Side chains at the interface of a small binder and a MarR-type domain

A leucine sits on one helix of the target site, with an arginine beside it and a methionine and another leucine a turn further on. The site belongs to an HTH marR-type domain-containing protein from Chloroflexota, and the binder is a 67-residue helical miniprotein. All structures and outcomes here are computed, not measured, with binding judged from each variant's predicted interface.

Target sequence: MKTNIEPLEKVIETASQIMAEMEERAFEDERFSELSLRQMLYLNTIIRMGHPTFSDLARELKVSKPSVTANVGSLIKKGYVAKVQDNEDLRSFHIITTQKALDFDELHQNVHKNLANHLAAQLNTEEIKHLGELLTKAFNGLK

Starting binder: PLSPEEEPIVSALLDELAALIASGDPDDDDEIEDLFQALFEIFAEHGTNSPAYRRLRRLFFRWWRRR

Mutations are always in the binder, and each variant is built on and compared with the best design so far.

F61L shrinks an aromatic residue in helix 3. The starting design has no reliable pose, so its residues have no assignable partners. The mutation is a probable impairment of binding. The variant is equally unplaced, and no contacts explain the decline.

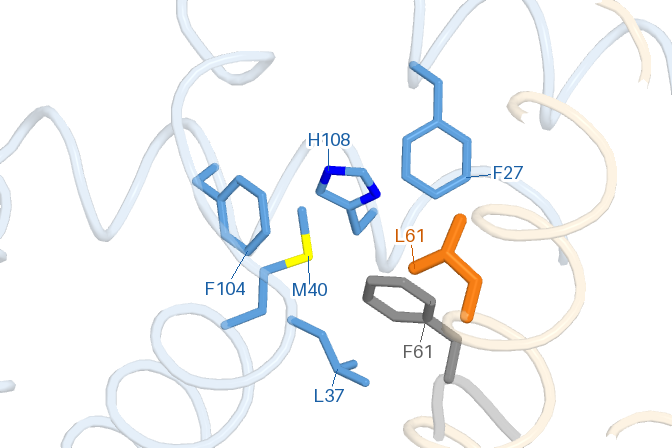
F61L near target Phe27, Met40 and Phe104, with the old side chain gray, the new one orange and target residues blue. Throughout, dashed lines are the polar contacts of just the one model drawn; only those that persist from model to model count as bonds in the text.

D30Y/F61A replaces an acid in helix 2 with a ring and cuts Phe61 to a methyl group. For predicted binding, the pair is harmful. The pose remains uncertain, and neither mutation can be singled out.

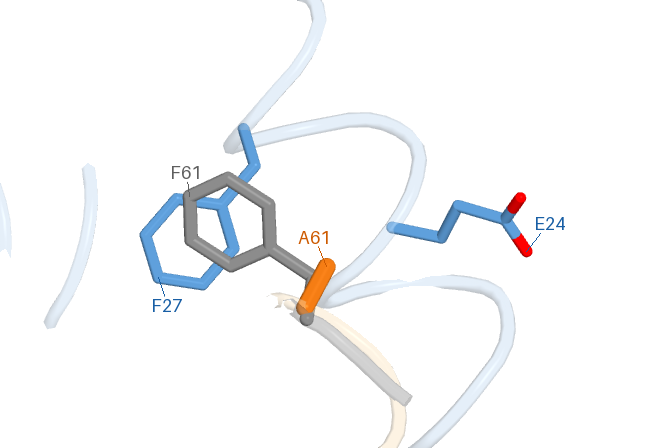
F61A near target Glu24 and Phe27, with the old binder overlaid on the new pose.

R57F/F60E exchanges a positive charge for a ring, and a ring for a negative charge, in helix 3. The expected consequence is weakened binding, again without a dependable structure to interpret.

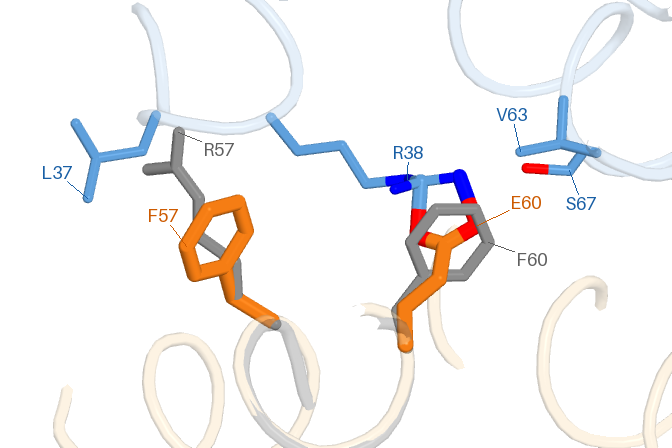
R57F/F60E near target Leu37 and Arg38, with the old binder overlaid on the new pose.

R57Y changes only the arginine, giving it a phenol ring. This is a probable impairment, for which the unsettled model offers no reason.

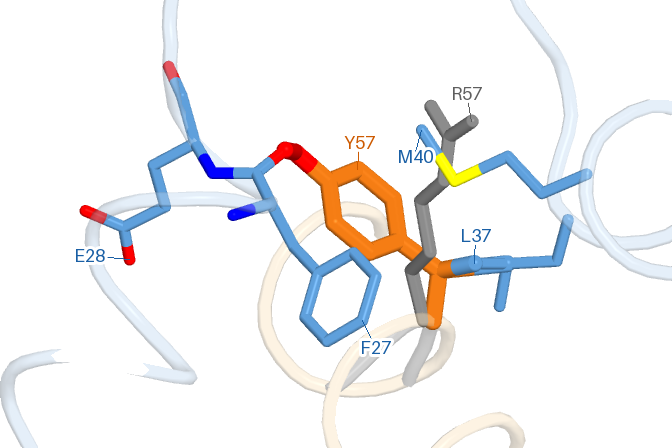
R57Y near target Phe27, Glu28 and Leu37, with the old binder overlaid on the new pose.

R57Y/F60L combines that tyrosine with a smaller hydrophobic residue at position 60. The combination is predicted to be harmful and has no trustworthy pose. Since R57Y alone also declines, the leucine need not be responsible.

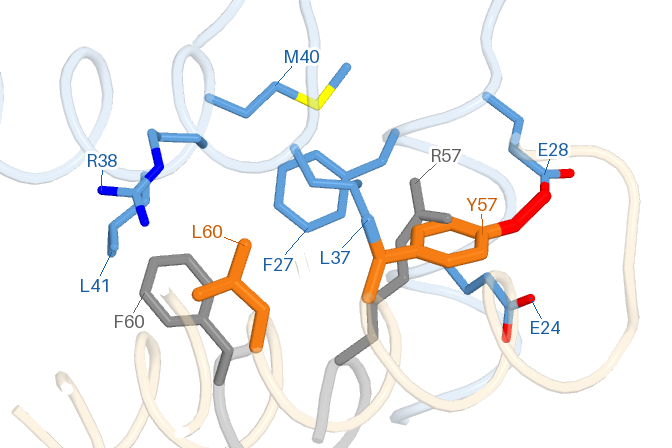
R57Y/F60L near target Phe27, Leu37, Met40 and Leu41.

D30E lengthens the helix 2 acid by a methylene group. The computed consequence is weakened binding. With neither design placed securely, the cause is unknown.

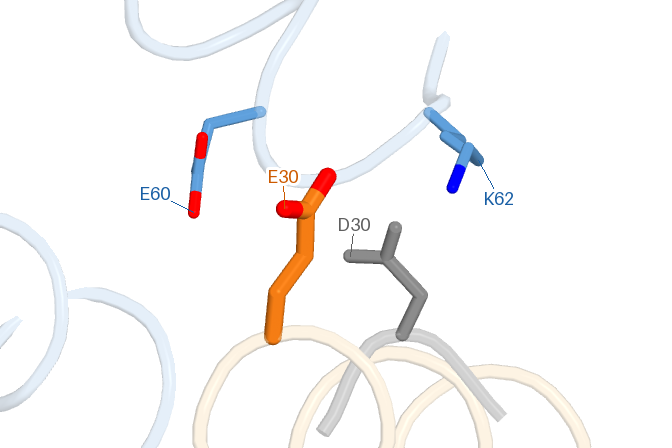
D30E near target Glu60 and Lys62.

Q37L/R57K makes a polar helix 2 position hydrophobic and exchanges arginine for lysine. The pair is a probable improvement and becomes the best design so far, now with a defined pose. Binder Leu37 rests against target Leu41, while Lys57 lies along target Phe27 and Leu37 and forms a salt bridge with Glu28. Leucine plausibly suits this nonpolar surface, and lysine offers both a hydrocarbon stem and a charged tip, but their contributions cannot be separated.

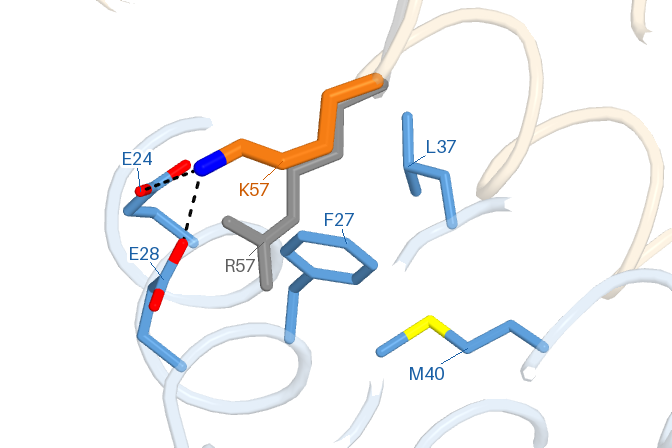
R57K near target Phe27, Glu28 and Leu37.

K57T/W63F shortens that lysine and reduces Trp63, which touches target Leu41. For modelled binding, the pair is severely harmful, and the pose dissolves. Threonine probably cannot span the same distance, and phenylalanine covers less surface than tryptophan. Either loss could matter.

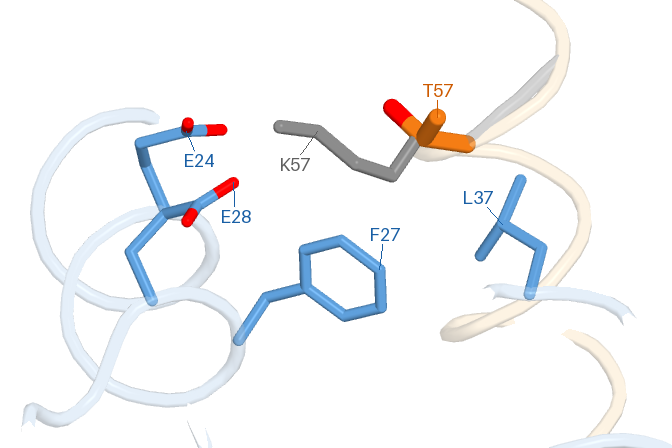
K57T near target Phe27, Glu28 and Leu37, with the variant overlaid on the earlier pose.

R65Y replaces an arginine that pairs with target Glu23 and leans on His108. The predicted consequence is greatly weakened binding, with no reliable pose. Tyrosine could pack against a histidine but cannot supply a salt bridge, which suggests that the charge matters.

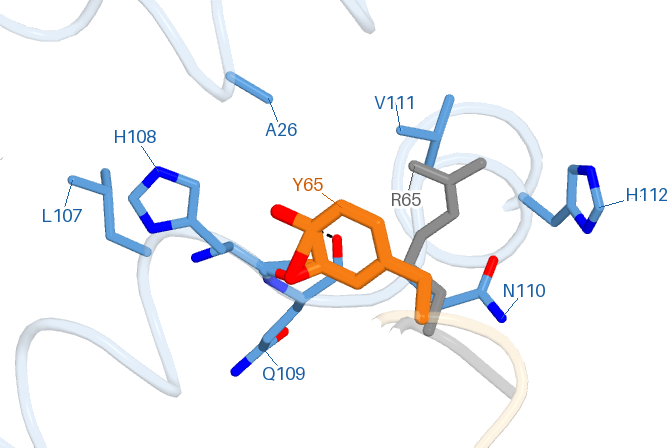
R65Y near target His108, Val111 and His112.

L56S puts a small polar residue in place of a leucine touching target Leu37. For binding, it is a probable wash and is not retained. Serine only grazes Leu37. Lys57 shifts from target Phe27 to Phe32, and hydrogen bonds appear from Lys57 to the Phe32 backbone and from binder Tyr53 to the Leu37 backbone. These adjustments may offset the lost packing.

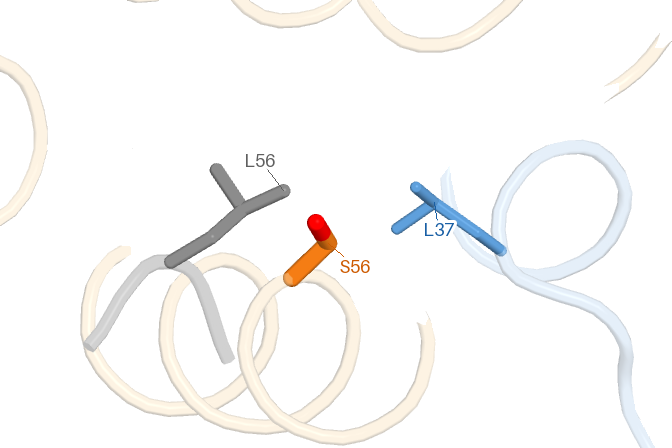
L56S beside target Leu37.

Y53N/R65Q removes a ring lying on target Leu37 and neutralizes the arginine paired with Glu23. The pair is expected to harm binding, and the variant has no settled pose. This fits a need for charge at position 65, although the missing tyrosine may contribute.

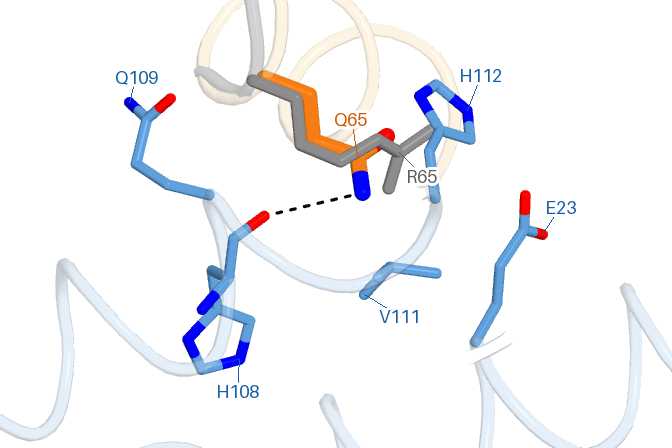
R65Q near target Glu23, His108 and His112.

D34Y/F40N replaces an aspartate bridged to target Lys62 and a phenylalanine covering target Leu37, Arg38 and Leu41. The computed consequence is weakened binding. Tyr34 finds no steady partner, and Asn40 reaches only Leu37. Binder Lys57 leaves target Glu28 and Leu37, while binder Arg58 pairs with Glu24. The lost Lys62 bridge or a polar amide against leucine could account for the decline.

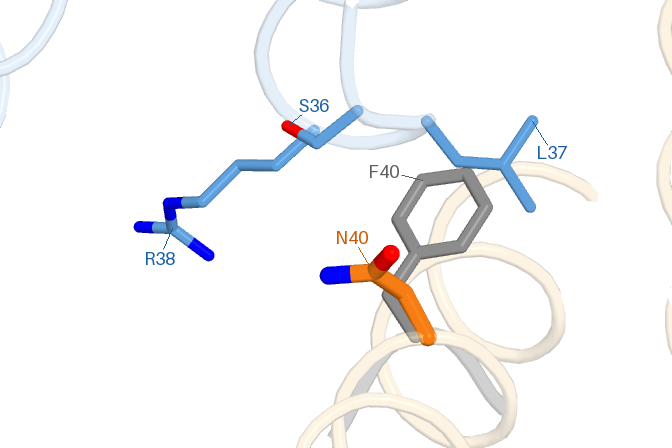
F40N near target Leu37 and Arg38, with the old binder overlaid on the new pose.

F40L changes the same phenylalanine alone and keeps it hydrophobic. It is a probable wash. Leucine retains target Leu37 and Arg38 but misses Leu41, so that contact appears dispensable here.

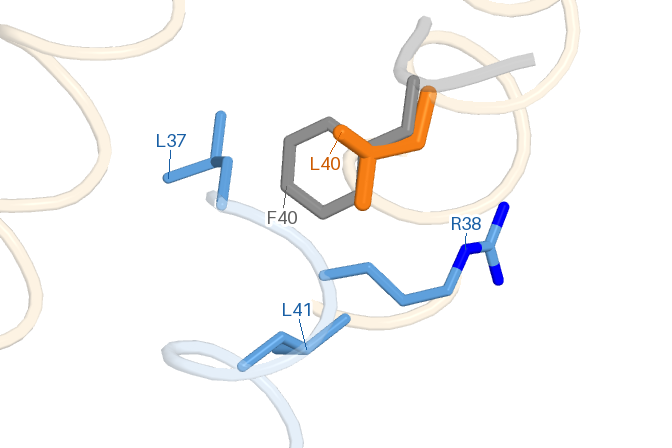
F40L beside target Leu37, Arg38 and Leu41.

F40A removes the ring almost entirely. For predicted binding, this is inconsequential, and Phe40 stays. Alanine touches only target Leu37, but binder Phe36 and Tyr53 make new contacts with that leucine, perhaps compensating. Lys57 and Arg58 rearrange as in D34Y/F40N, so neither that shift nor reduced size at position 40 readily explains the earlier decline.

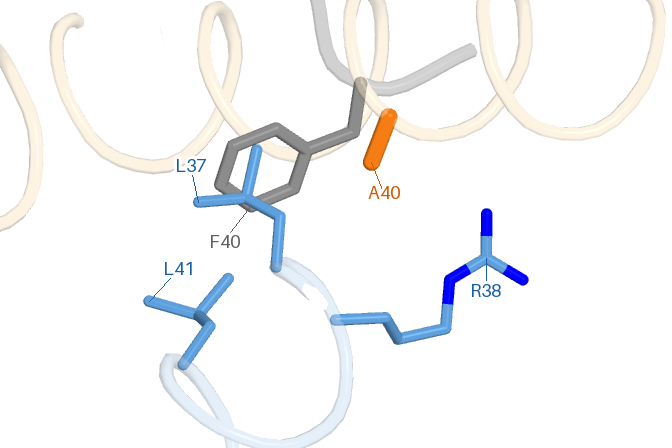
F40A beside target Leu37, Arg38 and Leu41.

K57Y substitutes a ring for the lysine spanning target Phe27, Leu37 and Glu28. The modelled consequence is weakened binding, and the pose becomes uncertain. As tyrosine also fares worse than arginine, this position seems to prefer a flexible, positive side chain.

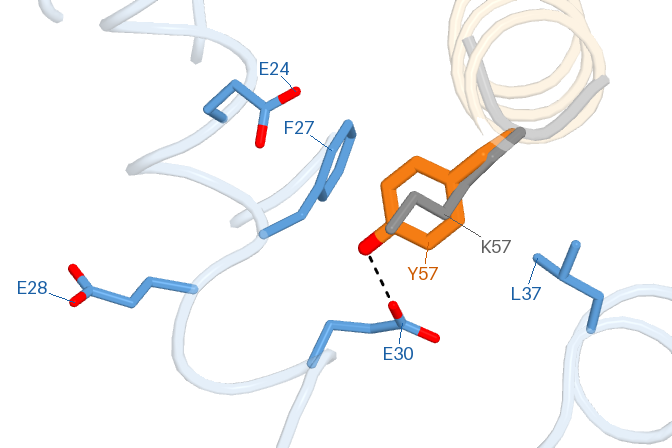
K57Y near target Phe27, Glu28 and Leu37.

A44E adds an acid at a helix 2 position that has no steady target contact. It is a probable improvement, and a large one, so it is carried forward. Glu44 forms a salt bridge with target Arg38, apparently reaching a charge that alanine leaves unmatched. The gain comes even though binder Trp64 loses contact with target Ile47.

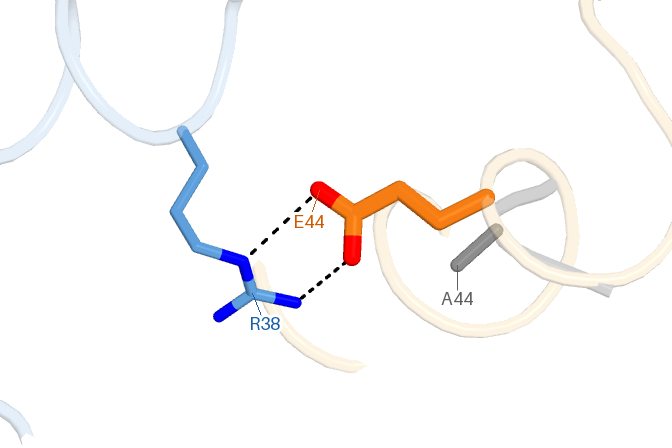
A44E beside target Arg38.

F60Q replaces a ring seated on target Leu37, Met40 and Leu41. For predicted binding, the mutation is severely harmful, leaving no dependable pose. An amide is probably a poor substitute on this hydrophobic patch, consistent with the decline of the earlier variants that altered Phe60.

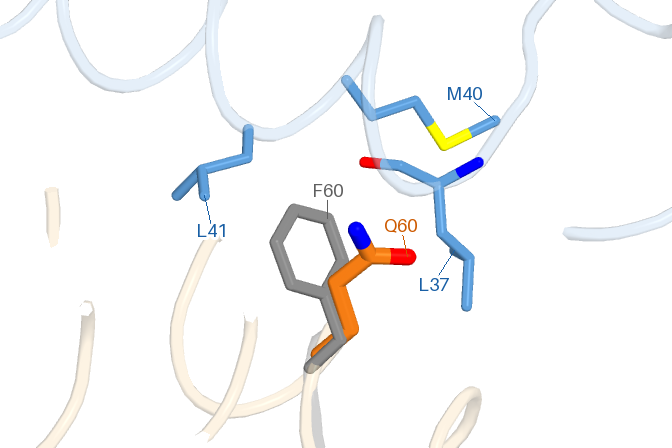
F60Q near target Leu37, Met40 and Leu41, with the variant overlaid on the earlier pose.

E33R reverses the charge of a glutamate that pairs with target Arg48 but lies close to target Glu60. The expected consequence is strengthened binding, and the mutation is kept. Arg33 bridges to Glu60 and packs against it and Leu41. It now sits near the like charge of Arg48, but binder Asp29 takes over that salt bridge, and Asp30 pairs with target Lys62. Binder Trp63 gains contact with target Asn44 as Arg67 loses its hydrogen bond there. A better overall arrangement of charges is the likely benefit.

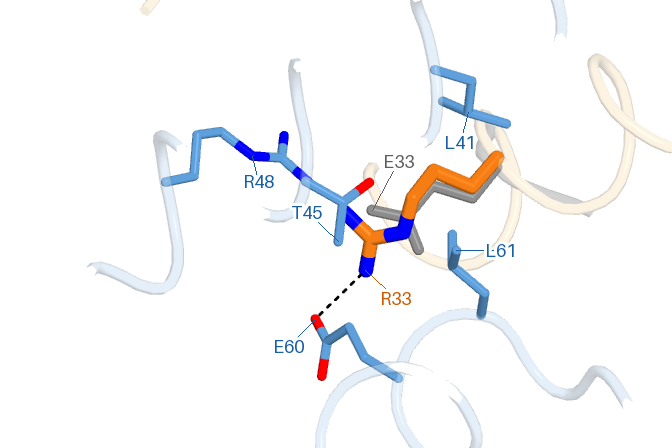
E33R near target Leu41, Arg48 and Glu60.

The best design overall is Q37L/E33R/A44E/R57K, which has a confidently modelled interface and is predicted to bind far better than the start.

Final binder: PLSPEEEPIVSALLDELAALIASGDPDDDDEIRDLFLALFEIFEEHGTNSPAYRRLKRLFFRWWRRR

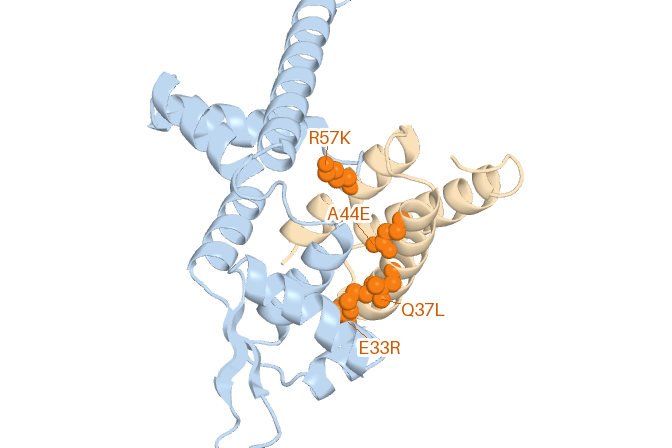
The final complex, with the target pale blue, the binder pale orange and the mutated side chains as orange spheres.

The predictions favor a hydrophobic center surrounded by matched charges. Binder Phe60 covers target Leu37, Met40 and Leu41, supported by binder Leu37 and Tyr53. Phe61 meets target Phe27, Met40, Phe104 and His108, while Trp63 and Trp64 extend the packing toward target Asn44, with Trp64 also hydrogen bonding to Asp105 and Gln109. Position 57 favors lysine lying along target Phe27 and Leu37, although its Glu28 bridge is absent from the final model.

Around this center, the models favor glutamate at binder position 44 for target Arg38, arginine at 33 for Glu60 and arginine at 65 for Glu23. Binder Asp29 meets target Arg48, Asp30 and Asp34 meet Lys62, and Arg67 meets Asp105, though these pairings are not tested in isolation. Positions 40 and 56 tolerate smaller side chains, without gain. The changes to avoid, as predicted, are a polar residue at 60, a ring at 57 and loss of the positive charge at 65.